Q: What surface does this antibody Fv cover on its target, a MIP18 family-like domain-containing protein from Pseudomonadota? HC and LC denote the heavy and light chains, each numbered sequentially.

Target: MIRAEAMSEPENATVCDSIRDALRMIIDPELGRNIVDLGLIYDVSVEDGGIAHVTMTTTTKGCPASEYLKEAVRNCVWYVPGVEYAEVRLTYEPAWTPDMMAG

Starting design: VH: EVQLVESGGGLVQPGGSLRLSCAASGFTLGDYRIHWVRQAPGKGLEWVAYILPVKDRTSYADSVKGRFTISADTSKNTAYLQMNSLRAEDTAVYYCARLPDYGPHEEDLKSSYWGQGTLVTVSS VL: DIQMTQSPSSLSASVGDRVTITCRASQSTSNGLAWYQQKPGKAPKLLIYSDDKLKSGVPSRFSGSRSGTDFTLTISSLQPEDFATYYCQQPGSYGRVTFGQGTKVEIK

Structure prediction before any mutation:
């Protein structure tokens, strides 16, 4: 048993939580719900140096709204306290399904 | 069009002071990390400092820490480098720059804007 | 801070030669590396960003690559206008940018 997650999590985990909270302000215009509750945020991590990584998807691949949402996420994440750098990756692996929504 | 224009260079004696200015146009300076990078004659590029006004961040290279102060006046869209206790090894062309950055816009990843440089000579 | 060790410090080459310049970072980071070209009396010009992405307007003979902490700039067929000094640049932890020492490419 290792306590590595306890040493790395307290400060970076707080920034990750702040990122997720901030991303709830972004509303998907198609479905009218925030992108976190829709399950469009696949992963949020923060590495040392304040480097935030967000992996996201959209409900529909390849449309102009996809690039708009990616840019909105990037902007939102960058302004979160504790974030020095923002990196956002858009993926469709796996493809989004309605089962990914939060209740 | 994005432009950065340095000014304030000149000849100064060791122990003296100079204040450099970096006037920005075509973008809001306060939203971006603005760097000072210097190059001594015949030498490579050396990062000196940055300011990121919107996040209230500054950082300095160890070689200038305690002697140089970076600041910005966002109402004038201008950054400044106050250089005190100057030494001969501070002699260089000083550039202000926006560099590739993981900032609020994806376009920032490929940003590279440099001024023309201003020469600072520290000599007896 | 991340140190960048660039090699070689200089090289002599002829027009048409394939030129390879390397930078090694002192530690791993996920941030992308940039490459610059500088001619005498001019500010540096960005060639490559994010390890391997070509800046608009830069000839396709320039390319970049990454393997772990080793980064490479390649000029596939050197042209007369490519005789210059080249620098790598790491964004650095908390914005503390680091440049390689430079590689001067000279005509032979």

A: It covers one face of a helix, including K70, E71, R74 and W78, and neighboring strands and loops around I51 and E84 to E87. All structures and effects here are computed, and none is confirmed by experiment.

Q: What do HC P104T and LC G95T do?

A: HC P104 rests on target N75 and W78, while the LC G95 backbone hydrogen-bonds to target Y85. The pair is predicted to impair binding severely, leaving no reliable pose. Proline and glycine both shape loops, so either substitution could be responsible.

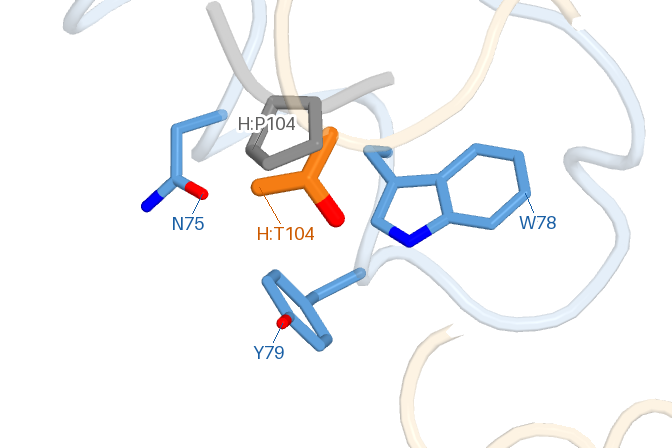
HC P104T near target N75, W78 and Y79, with the old side chain gray, the new orange and the target blue. Throughout, dashed lines are the polar contacts of just the one model drawn; some don't hold up in repeat predictions, and the text doesn't count them.

Q: And LC S30H?

A: This serine hydrogen-bonds to target E47 and H53. The candidate is expected to be a weaker binder. Histidine reaches target I51 and E87 instead, and backbone bonds to Y85 and A86 disappear elsewhere, suggesting that the larger ring shifts the fit.

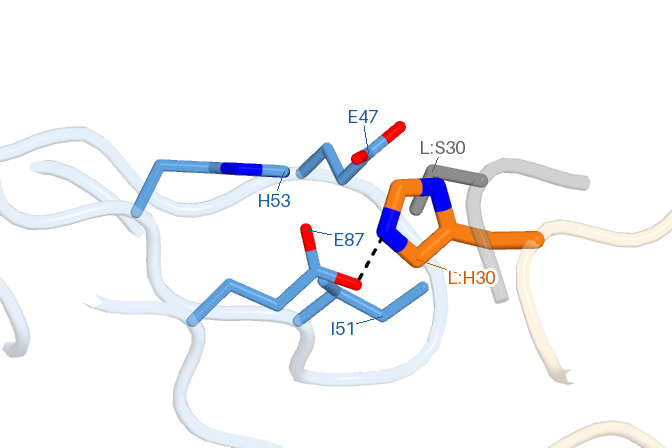
LC S30H with target E47, I51, H53 and E87.

Q: What about HC D31S with HC H105D?

A: HC D31 grazes target W78; HC H105 hydrogen-bonds to target E71 and, through its backbone, R74. The combination is predicted to be harmful. Serine still grazes W78, but aspartate loses those bonds, and HC E106 loses its salt bridge to target K70. Repulsion from E71 is plausible, though neither substitution is isolated.

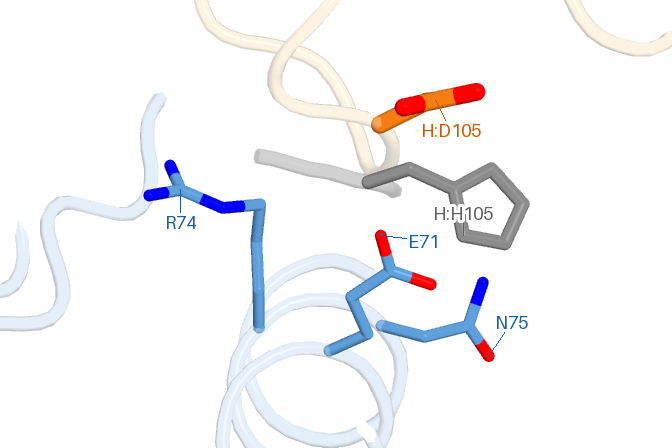
HC H105D with target E71, R74 and N75.

Q: How does HC G103V fare with HC H105Y?

A: Both original backbones bond to target R74, and the histidine also engages E71. The pair is predicted to be strongly deleterious. No dependable pose emerges, perhaps because the added bulk crowds CDR-H3 against the helix.

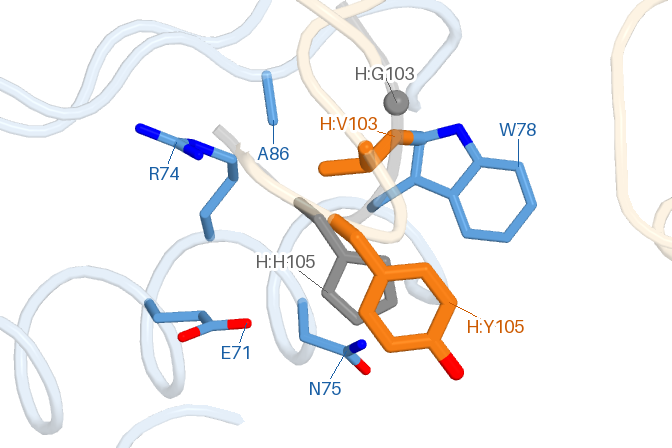
HC G103V and H105Y near target E71, R74 and W78.

Q: What happens with LC P91Q?

A: The proline's backbone bonds to target Y85. The substitution is predicted to impair binding. Glutamine also bonds to Y85, but LC S30 and HC Y102 lose their hydrogen bonds to the target, so proline may help position the surrounding loops.

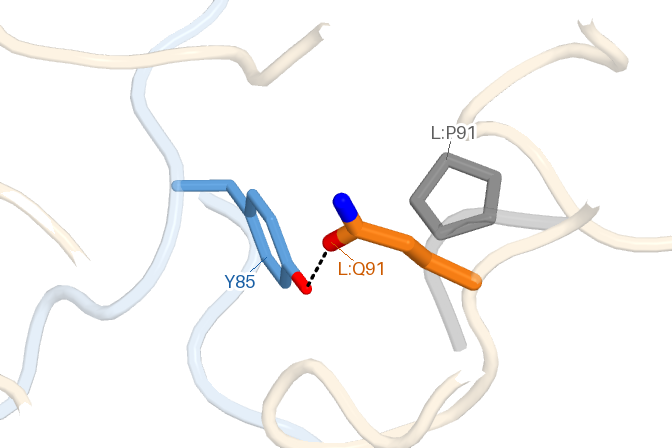
LC P91Q beside target Y85.

Q: And HC H105R?

A: It replaces the histidine bonded to target E71 and R74, and is expected to give a weaker binder. Arginine only brushes those residues. Despite a charge that complements E71, it probably fits less well than the compact ring.

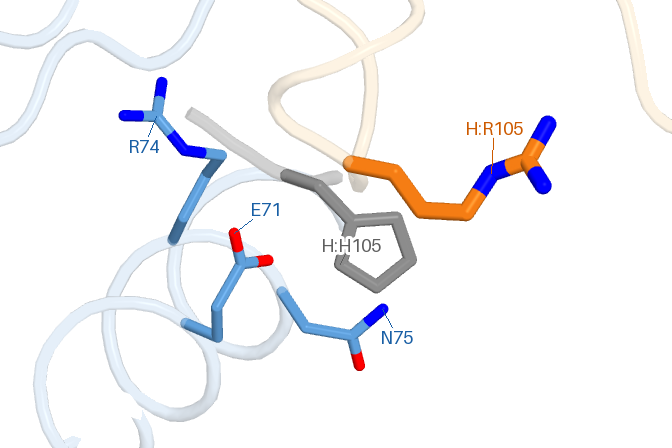
HC H105R with target E71, R74 and N75.

Q: What if HC Y102I accompanies HC H105Y?

A: HC Y102 lies against target Y85 and E87 and pairs backbones with A86, while HC H105 holds E71 and R74. Replacing both is predicted to be very harmful. Without a credible pose, the cause stays unresolved.

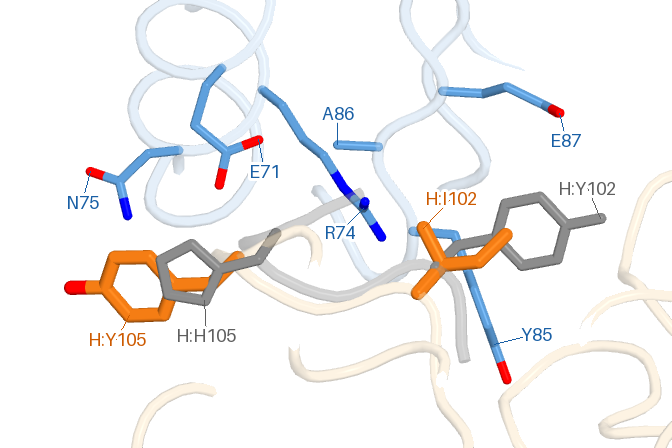
HC Y102I and H105Y near target E71, R74, Y85 and E87.

Q: And HC Y102V with HC P104L?

A: The tyrosine contacts target Y85 to E87, and the proline N75 and W78. This candidate is expected to be a far weaker binder, with no trustworthy placement. Losing proline's rigidity may contribute, but it is never replaced alone.

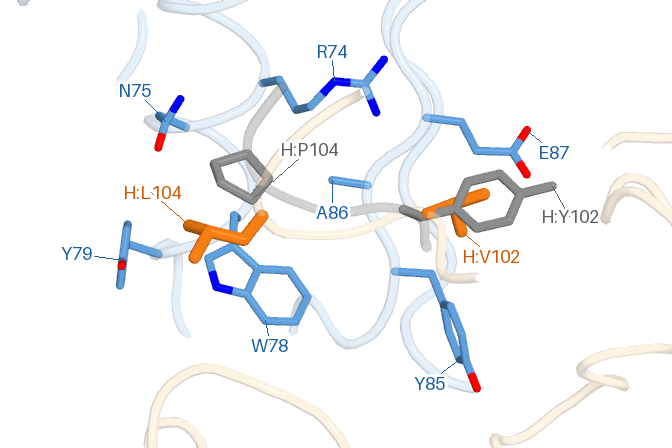
HC Y102V and P104L near target N75, W78, Y85 and E87.

Q: What comes of HC Y50I with HC E106Y?

A: HC Y50 skims target E84. HC E106 forms a salt bridge with target K70 and a backbone bond to E71, whose like charge lies close. The pair is predicted to impair binding greatly. Isoleucine makes no lasting contact; the new tyrosine keeps the backbone bond and leans on R74. Losing the K70 bridge may outweigh that packing.

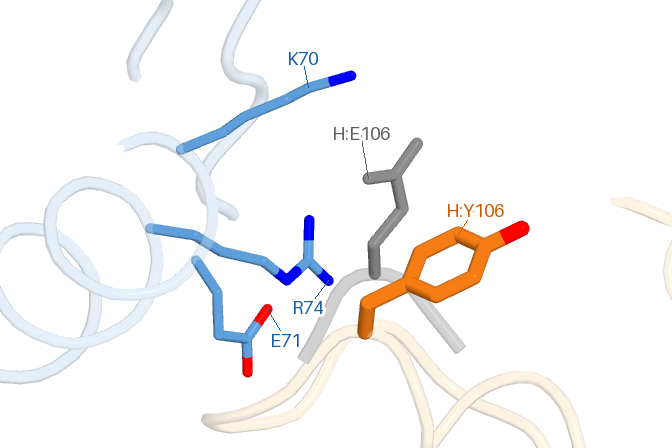
HC E106Y with target K70, E71 and R74.

Q: How about HC R33W with HC H105N?

A: HC R33 grips target E84 by a salt bridge and a bond to its backbone; HC H105 engages E71 and R74. The candidate is predicted to be highly deleterious and has no convincing pose. Tryptophan cannot supply arginine's charge, although either substitution could be at fault.

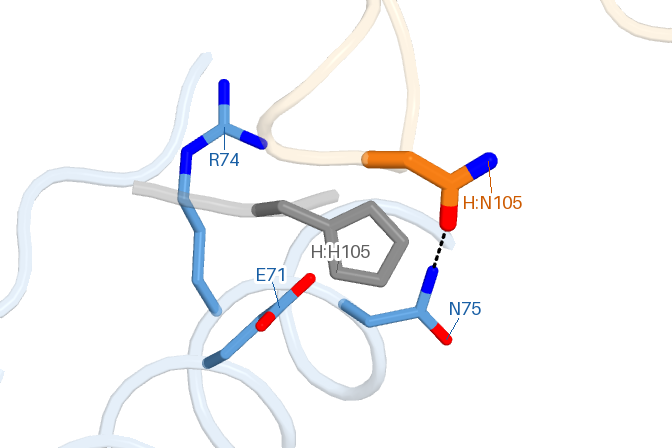
HC H105N with target E71, R74 and N75.

Q: What does LC Y94L do?

A: This tyrosine sits against target G49 and E84 and hydrogen-bonds to the G49 backbone. The substitution is predicted to be harmful. Leucine keeps the packing but cannot make that bond, and polar contacts to K70, E84 and A86 vanish elsewhere, suggesting a wider loosening.

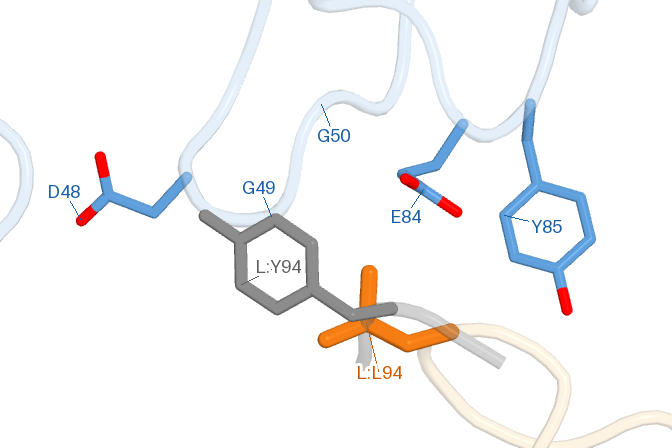
LC Y94L with target G49, E84 and Y85.

Q: And HC G103V with LC S30R?

A: The glycine's backbone bonds to target R74, and the serine to E47 and H53. A much weaker binder is expected. No reliable pose results; both positions may have little room for a larger side chain.

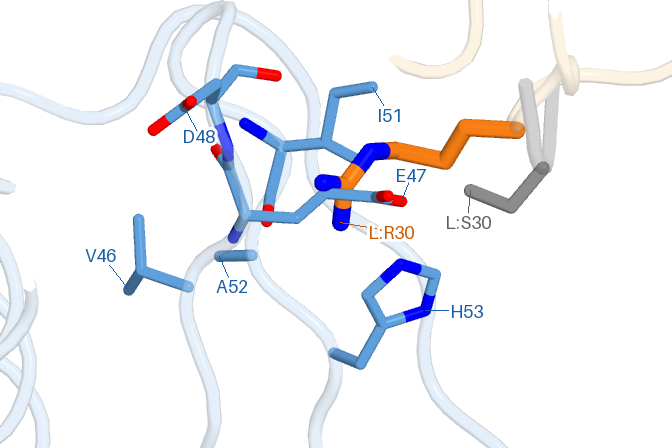
LC S30R, overlaid on the parent's pose, near target E47, I51 and H53.

Q: What about HC G103F with LC Y94K?

A: These replace the glycine at target R74 and the tyrosine at G49 and E84. Together they are predicted to impair binding sharply, leaving the pose uncertain. The loop may need glycine's small size, but lysine's share cannot be separated.

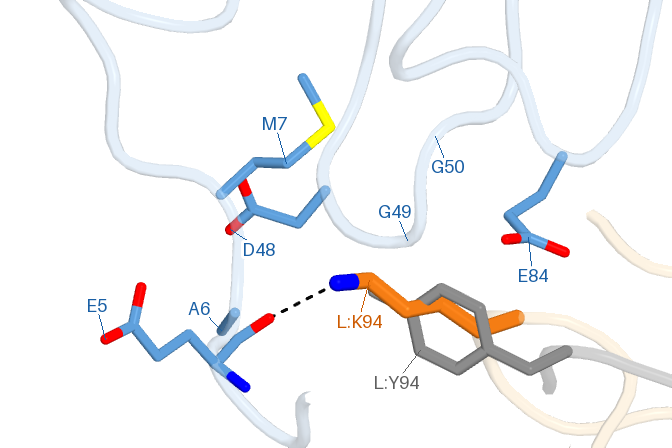
LC Y94K near target D48, G49 and E84.

Q: What happens with HC L109V?

A: The leucine presses on target R74. Shortening it is predicted to be beneficial, and this candidate becomes the parent. Valine hardly reaches R74, HC R33 now packs on target E84, and HC E106 loses both its backbone bond to E71 and its closeness to that like charge. The smaller residue may let the loop relax and ease repulsion.

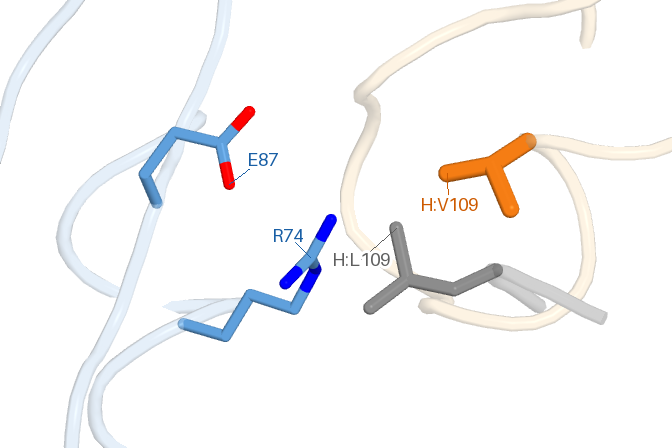
HC L109V with target R74 and E87.

Q: And HC T58L with LC N31Y?

A: HC T58 has no regular target contact, and LC N31 starts out against target I51 and Y85. The pair is predicted to be neutral, so the parent stays. Leucine reaches target R3 and A4, and tyrosine covers I51 and Y85. These contacts either add little or are offset.

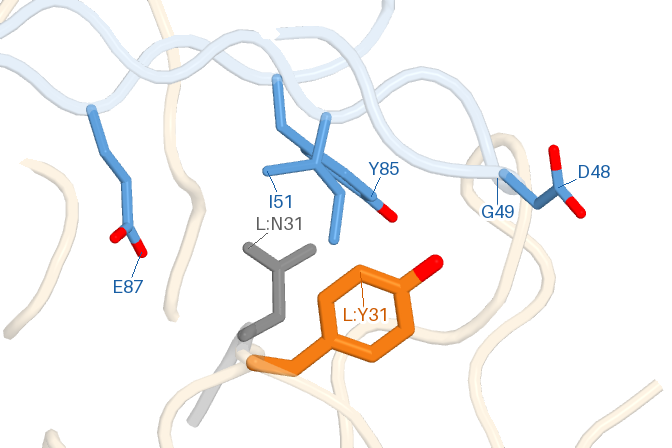
LC N31Y with target I51, Y85 and E87.

Q: How does HC R33L fare with LC Y94F?

A: In this parent, the arginine packs and forms a salt bridge with target E84. The tyrosine touches target E9, G49, G50 and E84, pairing backbones with G49. The combination is predicted to be very harmful, with no dependable pose. Removing polar groups around the acidic E84 is a possible cause.

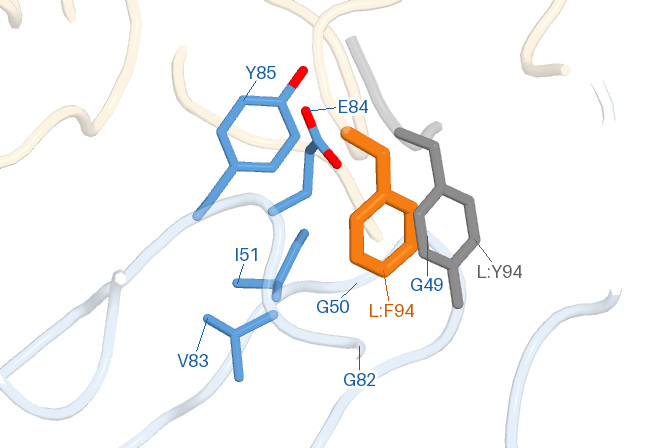
LC Y94F, overlaid on the parent's pose, near target G49, G50 and E84.

Q: What about HC R57S with HC Y102R?

A: HC R57 forms a salt bridge with target E84, while HC Y102 lies on Y85 and pairs backbones with A86. The candidate is expected to be a stronger binder and becomes the parent. Serine hydrogen-bonds to E84; the new arginine keeps tyrosine's contacts and adds a salt bridge to E87. That bridge may help, or serine may relieve crowding beside HC R33.

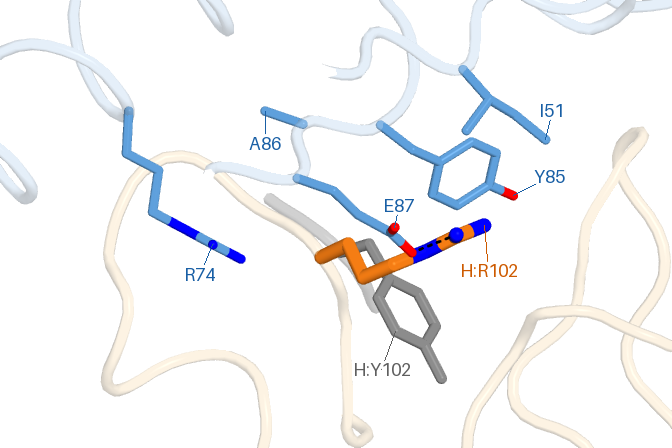
HC Y102R with target Y85, A86 and E87.

Q: And HC R102D with LC N31F?

A: HC R102 contacts target Y85, A86 and E87, whereas LC N31 has no steady contact in this parent. The pair is predicted to improve binding and is kept. Aspartate merely brushes target W78, while phenylalanine spreads over I51, Y85 and E87. HC V54 moves from W78 to Y79, and HC P104 pairs backbones with N75. The ring may take over the surface arginine leaves, but the earlier tyrosine brought no net gain in its pairing, so neither substitution earns the credit alone.

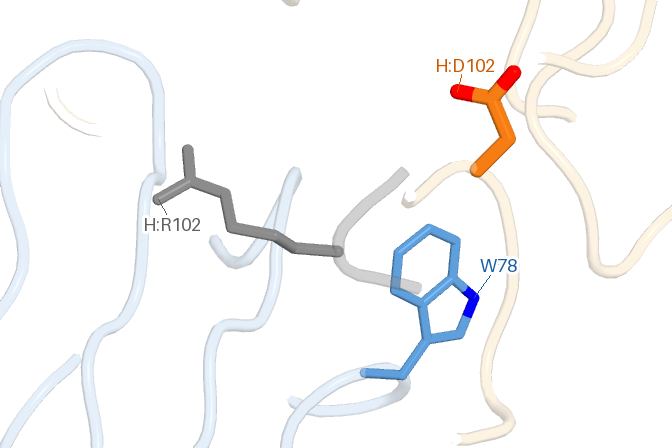
HC R102D near target W78, with the old binder overlaid on the new pose.

Q: Which design is best overall?

A: This last one, carrying HC R57S, Y102D and L109V with LC N31F. It is expected to be a far stronger binder than the start, and its modelled interface is confident.

Final design: VH: EVQLVESGGGLVQPGGSLRLSCAASGFTLGDYRIHWVRQAPGKGLEWVAYILPVKDSTSYADSVKGRFTISADTSKNTAYLQMNSLRAEDTAVYYCARLPDDGPHEEDVKSSYWGQGTLVTVSS VL: DIQMTQSPSSLSASVGDRVTITCRASQSTSFGLAWYQQKPGKAPKLLIYSDDKLKSGVPSRFSGSRSGTDFTLTISSLQPEDFATYYCQQPGSYGRVTFGQGTKVEIK

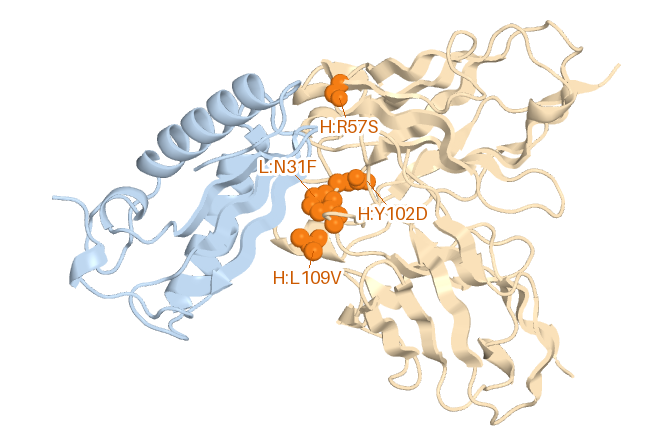
The final complex, target pale blue and binder pale orange, with side chains that differ from the start as orange spheres.

Q: What does this target want from a binder?

A: Along the helix, the predictions favor HC G103 and P104 against target R74 to Y79, histidine at HC 105 for E71, and glutamate at HC 106 for K70. HC L52 and V54 provide nonpolar cover for W78 and Y79, while HC K55 bonds to the nearby target backbone. The shorter valine is preferred at HC 109.

At target E84, they favor arginine at HC 33, with serine sufficient at HC 57. On the strands, they favor a small polar residue at LC 30 for E47, and phenylalanine at LC 31 over I51 and Y85, paired with aspartate at HC 102.

They argue against replacing HC H105, enlarging LC S30, or giving up LC P91 or Y94. Bulk at HC 103 and loss of HC R33, P104 or E106 also look risky, though that evidence comes only from paired substitutions.